Minibinder design against a probable molybdenum cofactor guanylyltransferase

The starting design was a 69-residue minibinder whose third strand paired with an exposed strand of the target, a probable molybdenum cofactor guanylyltransferase from Campylobacterales. All structures and outcomes here were computed by a prediction model, and real binding may differ.

Target: MIFPIPCVIFAGGRSSRMGQDKSLLPFRGHKSLTHFQYARLLPLFESLYISTKIDKFGKAFPLILDDYKDVFSPMVALASVLEAFKDTYIFCLSVDAPFVEKEQIQKLWNAALETKAKAIIPQDANTKHPLCGLYHSSLAKKAREFATTQNHKLSFLLEKNTTCFVDFEDSAPFANLNHFSEYEAAL

Starting binder: GIKSMSLKIKLRVEPDEDAEDGNALKVNIEIELIIDTLDGNKYTIELNPDVPPEEAEKELEEFFEQFNL

The predicted pose of the binder on its target:
């Protein structure tokens, strides 16, 4: 254990245009992308959970179930995750971002310790990565408010709270596997 | 440790759509802090941009206390 906080891997998305659930695709010798993410991140954190709407993993992982039925959004999932913990940061990572390593997480954690911002989000020359960051559990109420109305983009939560953006020169660690060709290239 | 800190303050003034007085104005303060650390990292901190000026002042005071400023 290096980071004395929980980590949550977000795996609750709908099937993509690939017709398959990406979280279940085999990856780098593991049964699924989720198994890969779980195995590599588990040693780094105090605890590790999968955020999902249903247990599609045959009881392989501890789960935080997303309780807002029929709505697939990162805000709904985040609200459920933040509600599961008290007075702590949570490292939140999309299952689709398999390249984030300890070095990036350490920089985000150092920023959390120095700034005490409610959210610690990496940014590079291209964009911000809100599903690769630290969220303080105190954001749970505001996240639930956004989840129960119609403001489901994570940027809405970040804009309404003190957020620290941490600059990274290299964008490669934050790459997402959005298309099957990207998944194939990463094997 | 902090090597330097830059502060950017922007006032946004707009009509208060929820007020009974049709001429009422709403003032919000947008605060951005840019921090360069001694070990070479750069943080951009964005405070809540939609709070009234008195709440923005309170948040800034709390932030400075955290950094012993």
């Amino acid at each position: 254990m290096i980071f004395p906080i929980p980590c949550v891997i977000f795996a609750g998305g709908r099937s993509s245009r690939m017709g398959q659930d990406k979280s279940l695709l085999p990856f780098r010798g593991h049964k699924s992308l989720t198994h890969f993410q779980y195995a590599r991140l588990l040693p780094l954190f105090e605890s590790l959970y999968i955020s999902t709407k249903i247990d599609k993993f045959g009881k392989a992982f501890p789960l935080i179930l997303d309780d807002y039925k029929d709505v697939f959004s990162p805000m709904v999932a985040l609200a459920s995750v933040l509600e599961a913990f008290k007075d702590t940061y949570i490292f939140c990572l999309s299952v689709d971002a398999p390249f984030v390593e300890k070095e990036q997480i350490q920089k985000l954690w150092n920023a959390a310790l120095e700034t005490k911002a409610k959210a610690i989000i990496p940014q590079d020359a291209n964009t911000k990565h809100p599903l690769c960051g630290l969220y303080h559990s105190s954001l749970a109420k505001k996240a639930r408010e956004f989840a129960t109305t119609q403001n489901h983009k994570l940027s809405f939560l970040l804009e309404k709270n003190t957020t620290c953006f941490v600059d990274f020169e290299d964008s490669a660690p934050f790459a997402n596997l959005n298309h099957f060709s990207e998944y194939e290239a990463a094997l | 440790g902090i090597k330097s800190m830059s502060l950017k303050i922007k006032l946004r003034v707009e009509p208060d759509e929820d007020a009974e007085d049709g001429n009422a104005l709403k003032v919000n303060i947008e605060i951005e802090l840019i921090i360069d650390t001694l070990d070479g990292n750069k943080y951009t901190i964005e405070l809540n941009p939609d709070v009234p000026p008195e709440e923005a002042e309170k948040e800034l005071e709390e932030f400075f206390e955290q950094f012993n400023l």

Binder Lys42, Thr44 and Glu46 formed backbone hydrogen bonds with target Asp167, Phe165 and Thr163, respectively. Between them, Tyr43 and Ile45 faced target Thr115 and Cys164, while the binder's helix reached Thr115 through Gln66 and Phe67. Below, residues numbered up to 69 are the binder's, and those above 100 are the target's.

Trial 1 made the changes E46S+F63L. Glu46 had lain against Phe165 besides pairing with Thr163, and Phe63, in the helix, had grazed Thr115. Predicted affinity improved greatly, and the variant became the current lead. Ser46 kept the backbone bond but left Phe165, Leu63 still grazed Thr115, and Glu59 gained a hydrogen bond to Thr162. The helix may have settled better with the smaller leucine, though neither change was tested alone.

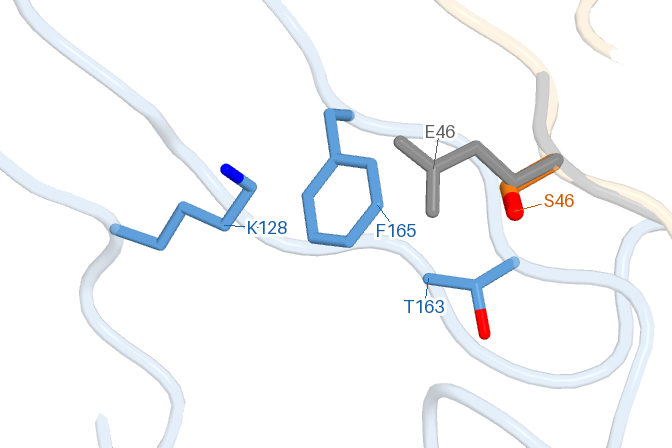
E46S beside target Lys128, Thr163 and Phe165, with the old side chain gray, the new one orange and target residues blue. Here and below, any dashes link polar atoms that lie close in one sampled model; the text counts only contacts that most of the models share.

Trial 2 tested I45T+L63G. Ile45 had rested on Thr115 and Cys164, with Leu63 just reaching Thr115. The modelled interface was far less stable than that of the current lead. The binder could not be placed reliably, perhaps because both changes removed nonpolar surface near Thr115 and glycine tends to weaken helices.

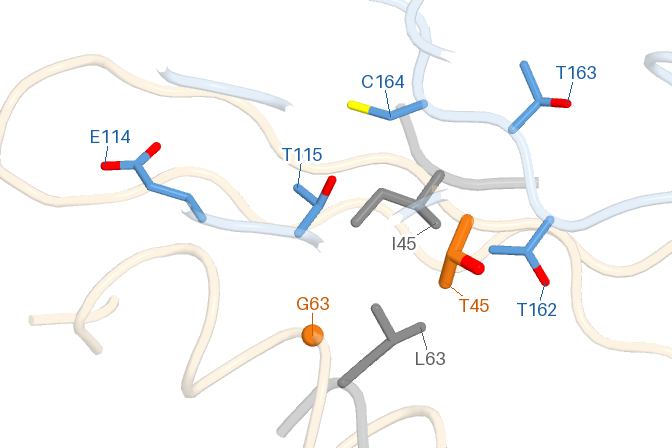
I45T+L63G overlaid on the earlier pose, near target Thr115 and Cys164.

Trial 3 introduced Y43K+F67A. Tyr43 had touched Ala111, Glu114, Thr115, Cys164 and Val166 and hydrogen-bonded to Glu114, while Phe67 had met Glu114 and Thr115. The prediction was a large regression from the current lead, with no dependable binding geometry. Losing both rings probably left this largely uncharged patch poorly covered.

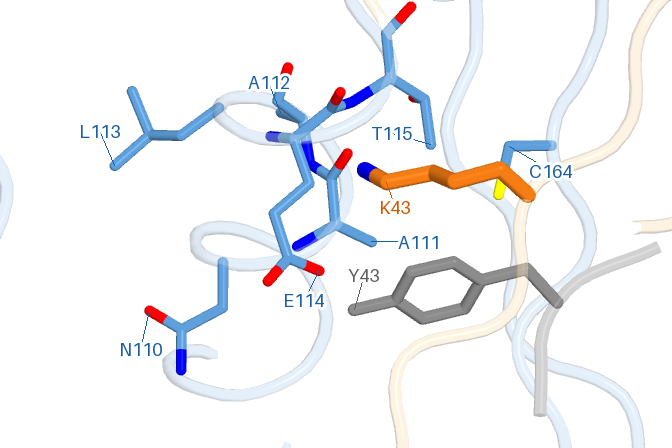
Y43K overlaid on the earlier pose, near target Ala111, Glu114, Thr115 and Cys164.

Trial 4 tried P49I, at the end of the pairing strand, where Pro49 had only brushed Glu159. The variant showed improved predicted binding and became the current lead. Ile49 rested on Lys160, and Leu47 gained contact with Lys160 and Asn161. Asn48 traded its earlier contacts with those two for a backbone bond to Glu159. Removing proline's rigid ring plausibly let the strand pairing extend.

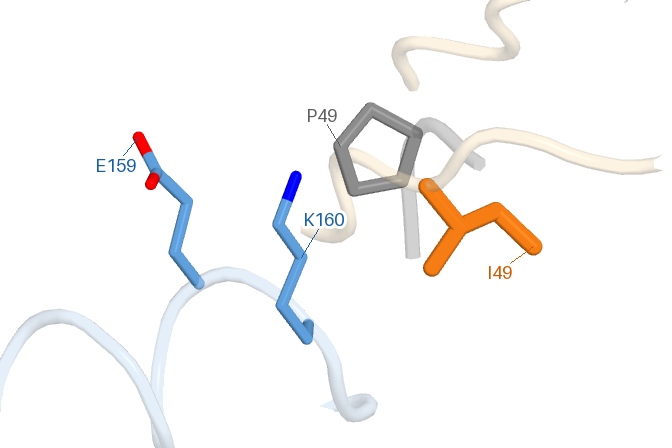
P49I with target Glu159 and Lys160.

Trial 5 made L11I in the first strand, where Leu11 had no lasting target contact. The binder was expected to bind about as well as before, and the change was not kept. Ile11 also stayed clear of the target, consistent with a conservative swap outside the interface.

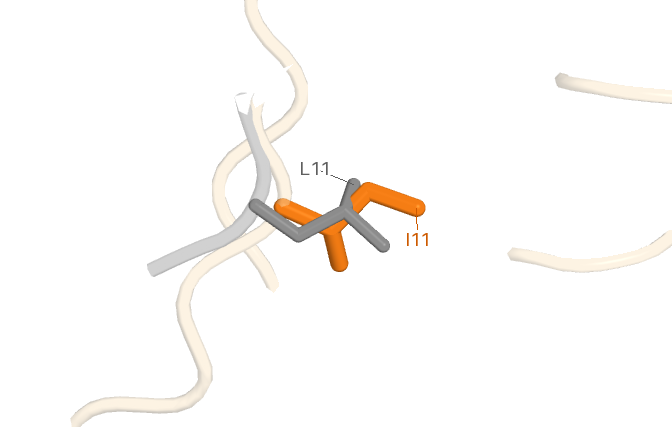
L11I, with no target residue close enough to draw.

Trial 6 combined I45Q+Q66T. Ile45 had covered Thr115 and Cys164, and Gln66 had hydrogen-bonded to the backbone of Thr115 and Lys116. The variant lost much of its predicted affinity. Gln45 touched the same residues as isoleucine, but the shorter Thr66 lay against Thr162 without the bonds. Either the missing bonds or a polar amide in a nonpolar spot could have been responsible.

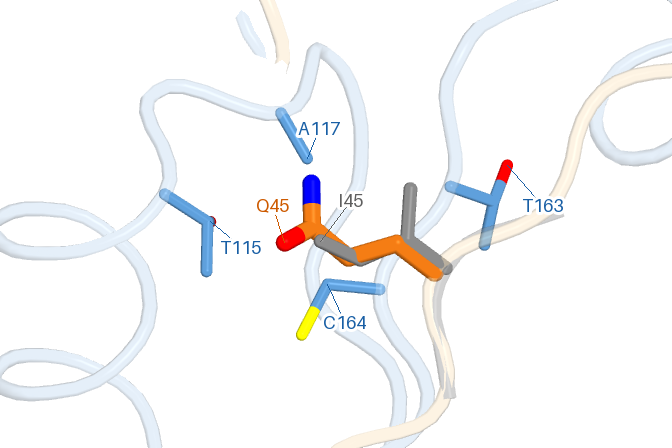
I45Q with target Thr115, Ala117 and Cys164.

Trial 7 tested I45V+N48G. Ile45 had sat on Thr115 and Cys164, and Asn48 had bonded through its backbone to Glu159 and Lys160. Predicted affinity was reduced. Val45 kept both partners, but Gly48 bonded only to Glu159, and Leu47 and Ile49 both left Lys160. Glycine may have loosened the strand end, and valine may have filled its site less well.

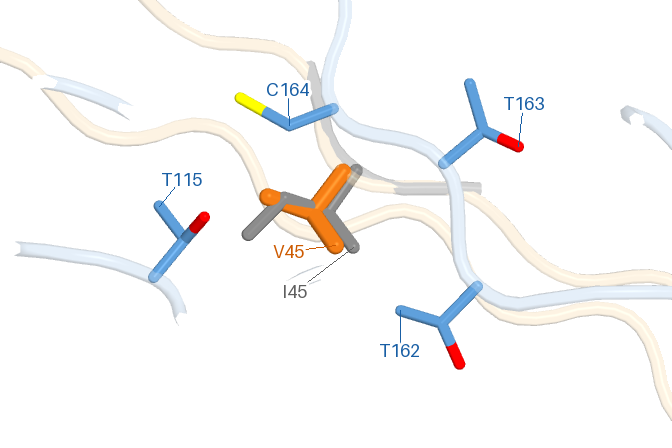
I45V with target Thr115 and Cys164.

Trial 8 introduced N41I+L47H. Asn41 had skimmed Lys107, and Leu47 had lain along Lys160, Asn161 and Thr162. The modelled interface was less stable. Ile41 now leaned on Lys107, His47 left Lys160 but hydrogen-bonded to the backbone of Asn161 and Thr162, and Gly1 bonded to Glu114. These added contacts did not explain the loss, though histidine's new bonds may not have repaid the cost of displacing water.

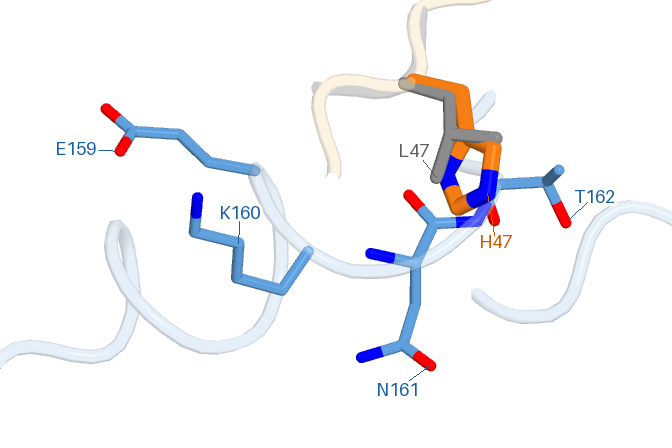
L47H with target Lys160, Asn161 and Thr162.

Trial 9 made K42E+L47M. Lys42 had paired with and rested against Asp167, and Leu47 had spanned Lys160 to Thr162. This was a large predicted step back from the current lead. Met47 kept leucine's partners, but Glu42 lost steady contact and Tyr43 left Val166, although Ile35 and Ile45 picked up contacts. Repulsion between Glu42 and Asp167 plausibly opened that end of the pairing.

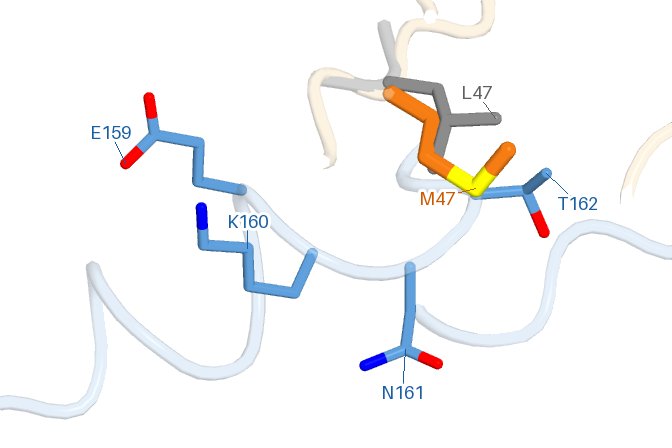
L47M with target Lys160, Asn161 and Thr162.

Trial 10 tried N48D, where Asn48 had bonded to Glu159 and Lys160. Predicted binding was essentially unchanged, and the current lead stayed. Asp48 retained both bonds, probably because they used its backbone and needed no side-chain amide.

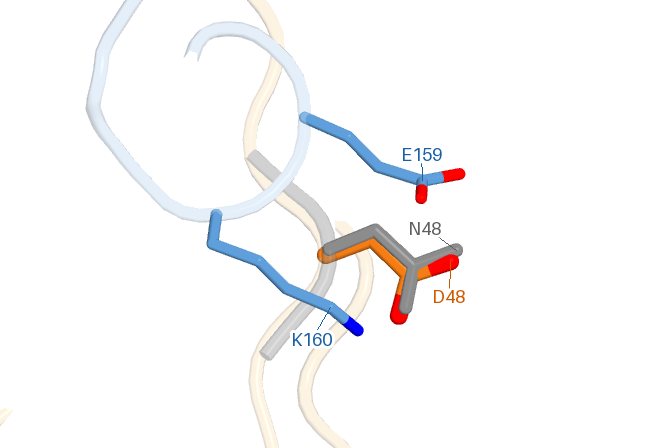
N48D with target Glu159 and Lys160.

Trial 11 combined S46E+F67Y. Ser46 had paired with Thr163, and Phe67 had rested on Thr115. The binder was expected to bind much the same, so neither change was kept. Glu46 regained Phe165, and Tyr67 kept the ring contact while adding a hydrogen bond to the Thr115 backbone. Neither addition brought an evident benefit.

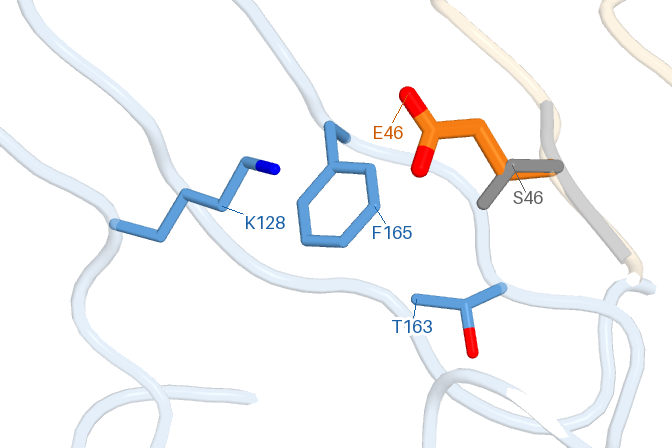
S46E with target Lys128, Thr163 and Phe165.

Trial 12 tested I45Y+L47F. Ile45 had contacted Thr115 and Cys164, and Leu47 the loop from Lys160 to Thr162. The variant lost predicted affinity heavily. No trustworthy complex emerged, which suggested that two rings were too bulky for this face of the strand.

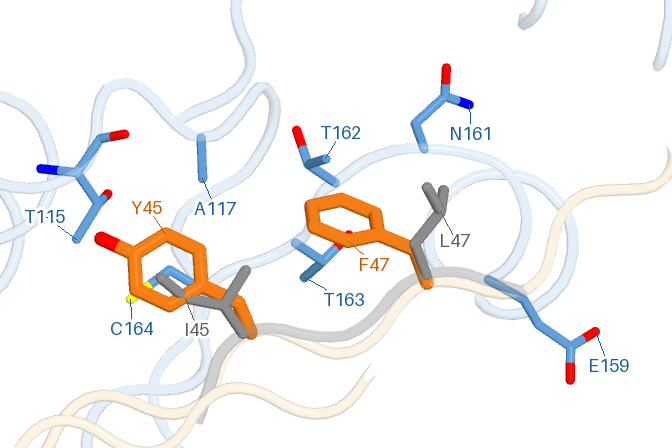
I45Y+L47F overlaid on the earlier pose, near target Thr115, Asn161, Thr162 and Cys164.

Trial 13 introduced T44Y+L47Y. Thr44 had paired with Phe165, and Leu47 had touched Lys160 through Thr162. Predicted affinity fell sharply. Tyr44 kept the pairing and reached Asp167, but Tyr47 left Lys160, and the bonds from Asn48 to Lys160 and Gln66 to Lys116 disappeared. A ring at 47 may have crowded the target loop, though Tyr44 could have contributed.

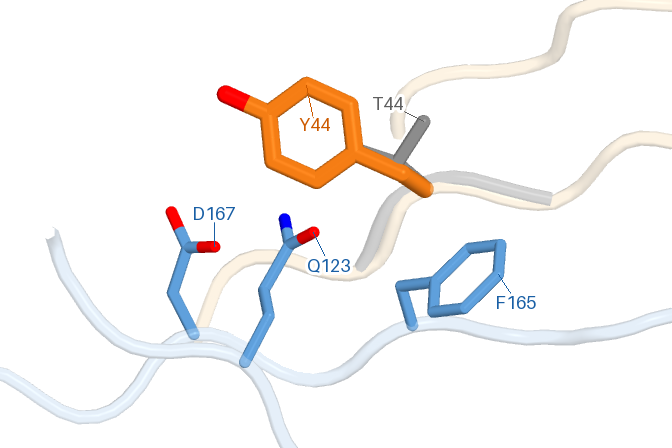
T44Y with target Gln123, Phe165 and Asp167.

Trial 14 made K42R+I49V. Lys42 had engaged Asp167, and Ile49 had leaned on Lys160. The modelled interface was about as stable as before, and the current lead stood. Both replacements kept those contacts, although Leu47 left Lys160. Preserving the positive charge at 42 and a branched nonpolar residue at 49 apparently sufficed.

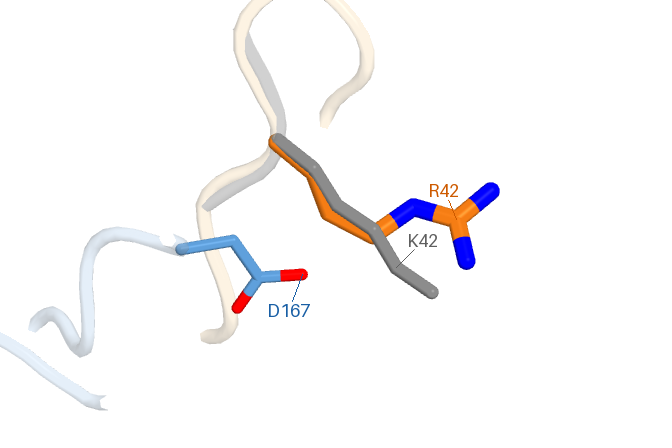
K42R with target Asp167.

Trial 15 tried M5K+D36H, in the first and second strands, where neither old residue had steadily touched the target. The prediction was an improvement, and the variant became the current lead. The new residues also stayed off the target, but Lys42 gained a salt bridge to Asp167. Making the binder's sheet more positive may have freed Lys42 to face the target, although the two changes were not separated.

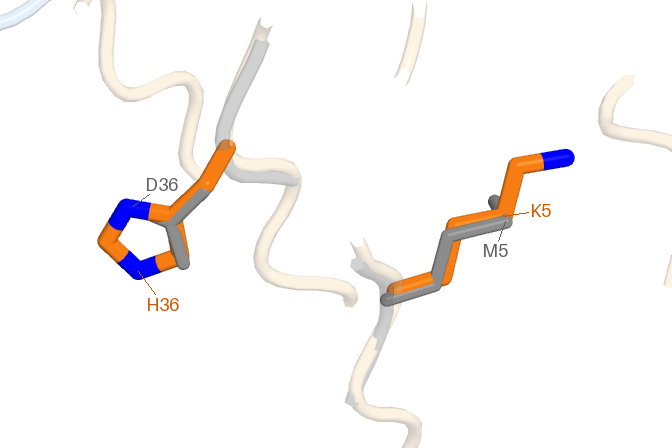
M5K+D36H, with no target residue close enough to draw.

Trial 16 combined L47Y+Q66K. Leu47 had rested on Asn161 and Thr162, and Gln66 had bonded to the backbone of Thr115 and Lys116. The variant showed greatly reduced predicted binding. Tyr47 kept leucine's partners, but Lys66 only grazed Lys116 and Thr162. Asn48 lost its bond to Lys160, Ile49 left that residue too, and Phe67 left Thr115. Bulk at 47 and a positive charge beside Lys116 were both plausible causes.

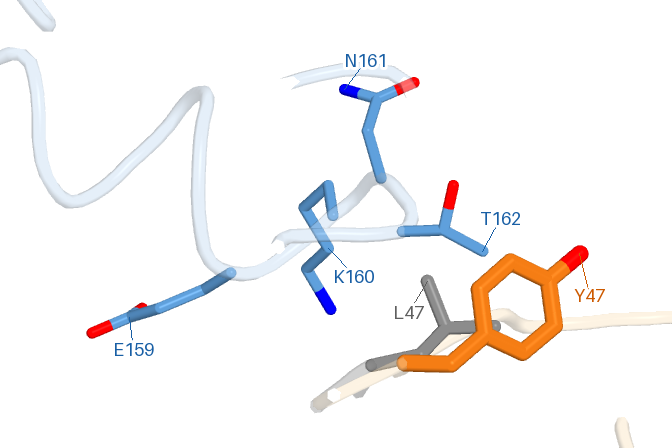
L47Y with target Lys160, Asn161 and Thr162.

Trial 17 tested I45L, where Ile45 had sat on Thr115 and Cys164. The binder was expected to bind worse. Leu45 touched the same pair, yet Leu47 left Thr162, Gln66 lost its bond to Lys116, and Phe67 left Thr115. Since leucine matches isoleucine in size and hydrophobicity, the position seemed to need isoleucine's particular shape to seat its neighbors.

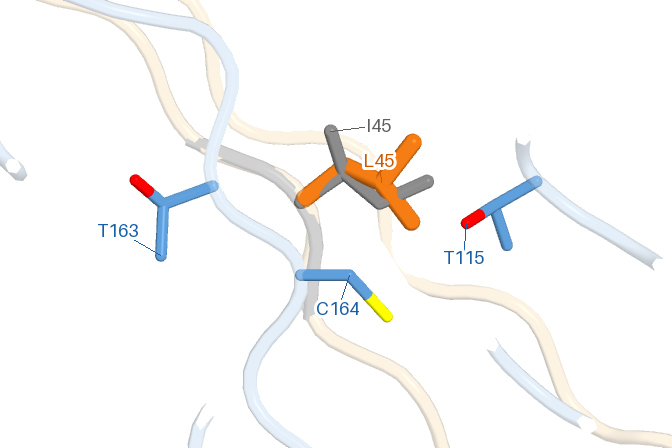
I45L with target Thr115, Thr163 and Cys164.

Trial 18 introduced S46E+E59K. Ser46 had paired with Thr163, while Glu59 by then had no persistent target contact. The variant roughly kept its predicted affinity and was not adopted. Glu46 again reached Phe165, and Lys59 stayed off the target. Restoring Glu46 had twice made little difference, which pointed indirectly to F63L as the source of the gain in trial 1.

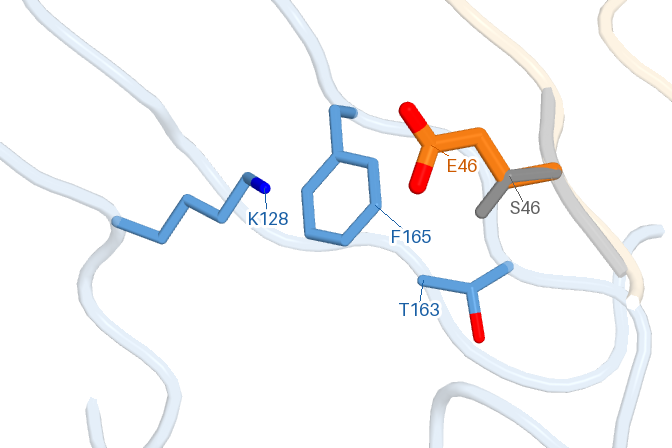
S46E with target Lys128, Thr163 and Phe165.

The best design came from trial 15 and carried M5K+D36H+E46S+P49I+F63L. It had a confidently modelled interface and was predicted to bind far better than the starting design.

Final binder: GIKSKSLKIKLRVEPDEDAEDGNALKVNIEIELIIHTLDGNKYTISLNIDVPPEEAEKELEELFEQFNL

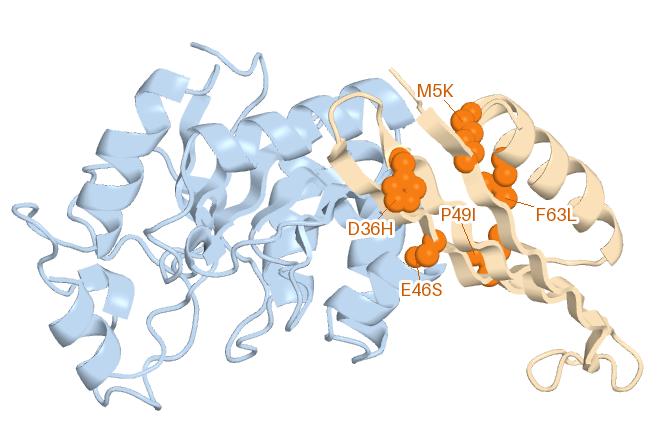
The final complex, with the target pale blue, the binder pale orange and side chains that differ from the start as orange spheres.

Against this target, the predictions favored a strand paired through binder positions 42, 44, 46 and 48, running from target Asp167 to Glu159. They favored lysine or arginine at 42 beside Asp167, tyrosine at 43 across the patch around Ala111 and Val166, and isoleucine at 45 on Thr115 and Cys164. Leucine suited 47, and isoleucine or valine suited 49 beside Lys160, while 46 accepted serine or glutamate and 48 asparagine or aspartate. In the helix, the favored residues were leucine at 63, glutamine at 66 to bond the target backbone, and an aromatic ring at 67. The predictions argued against proline at 49 and even a conservative swap at 45. With less certainty, because these changes came in pairs, they also disfavored a negative charge at 42, rings at 47, glycine at 48 or 63, and loss of Tyr43, Gln66 or the ring at 67.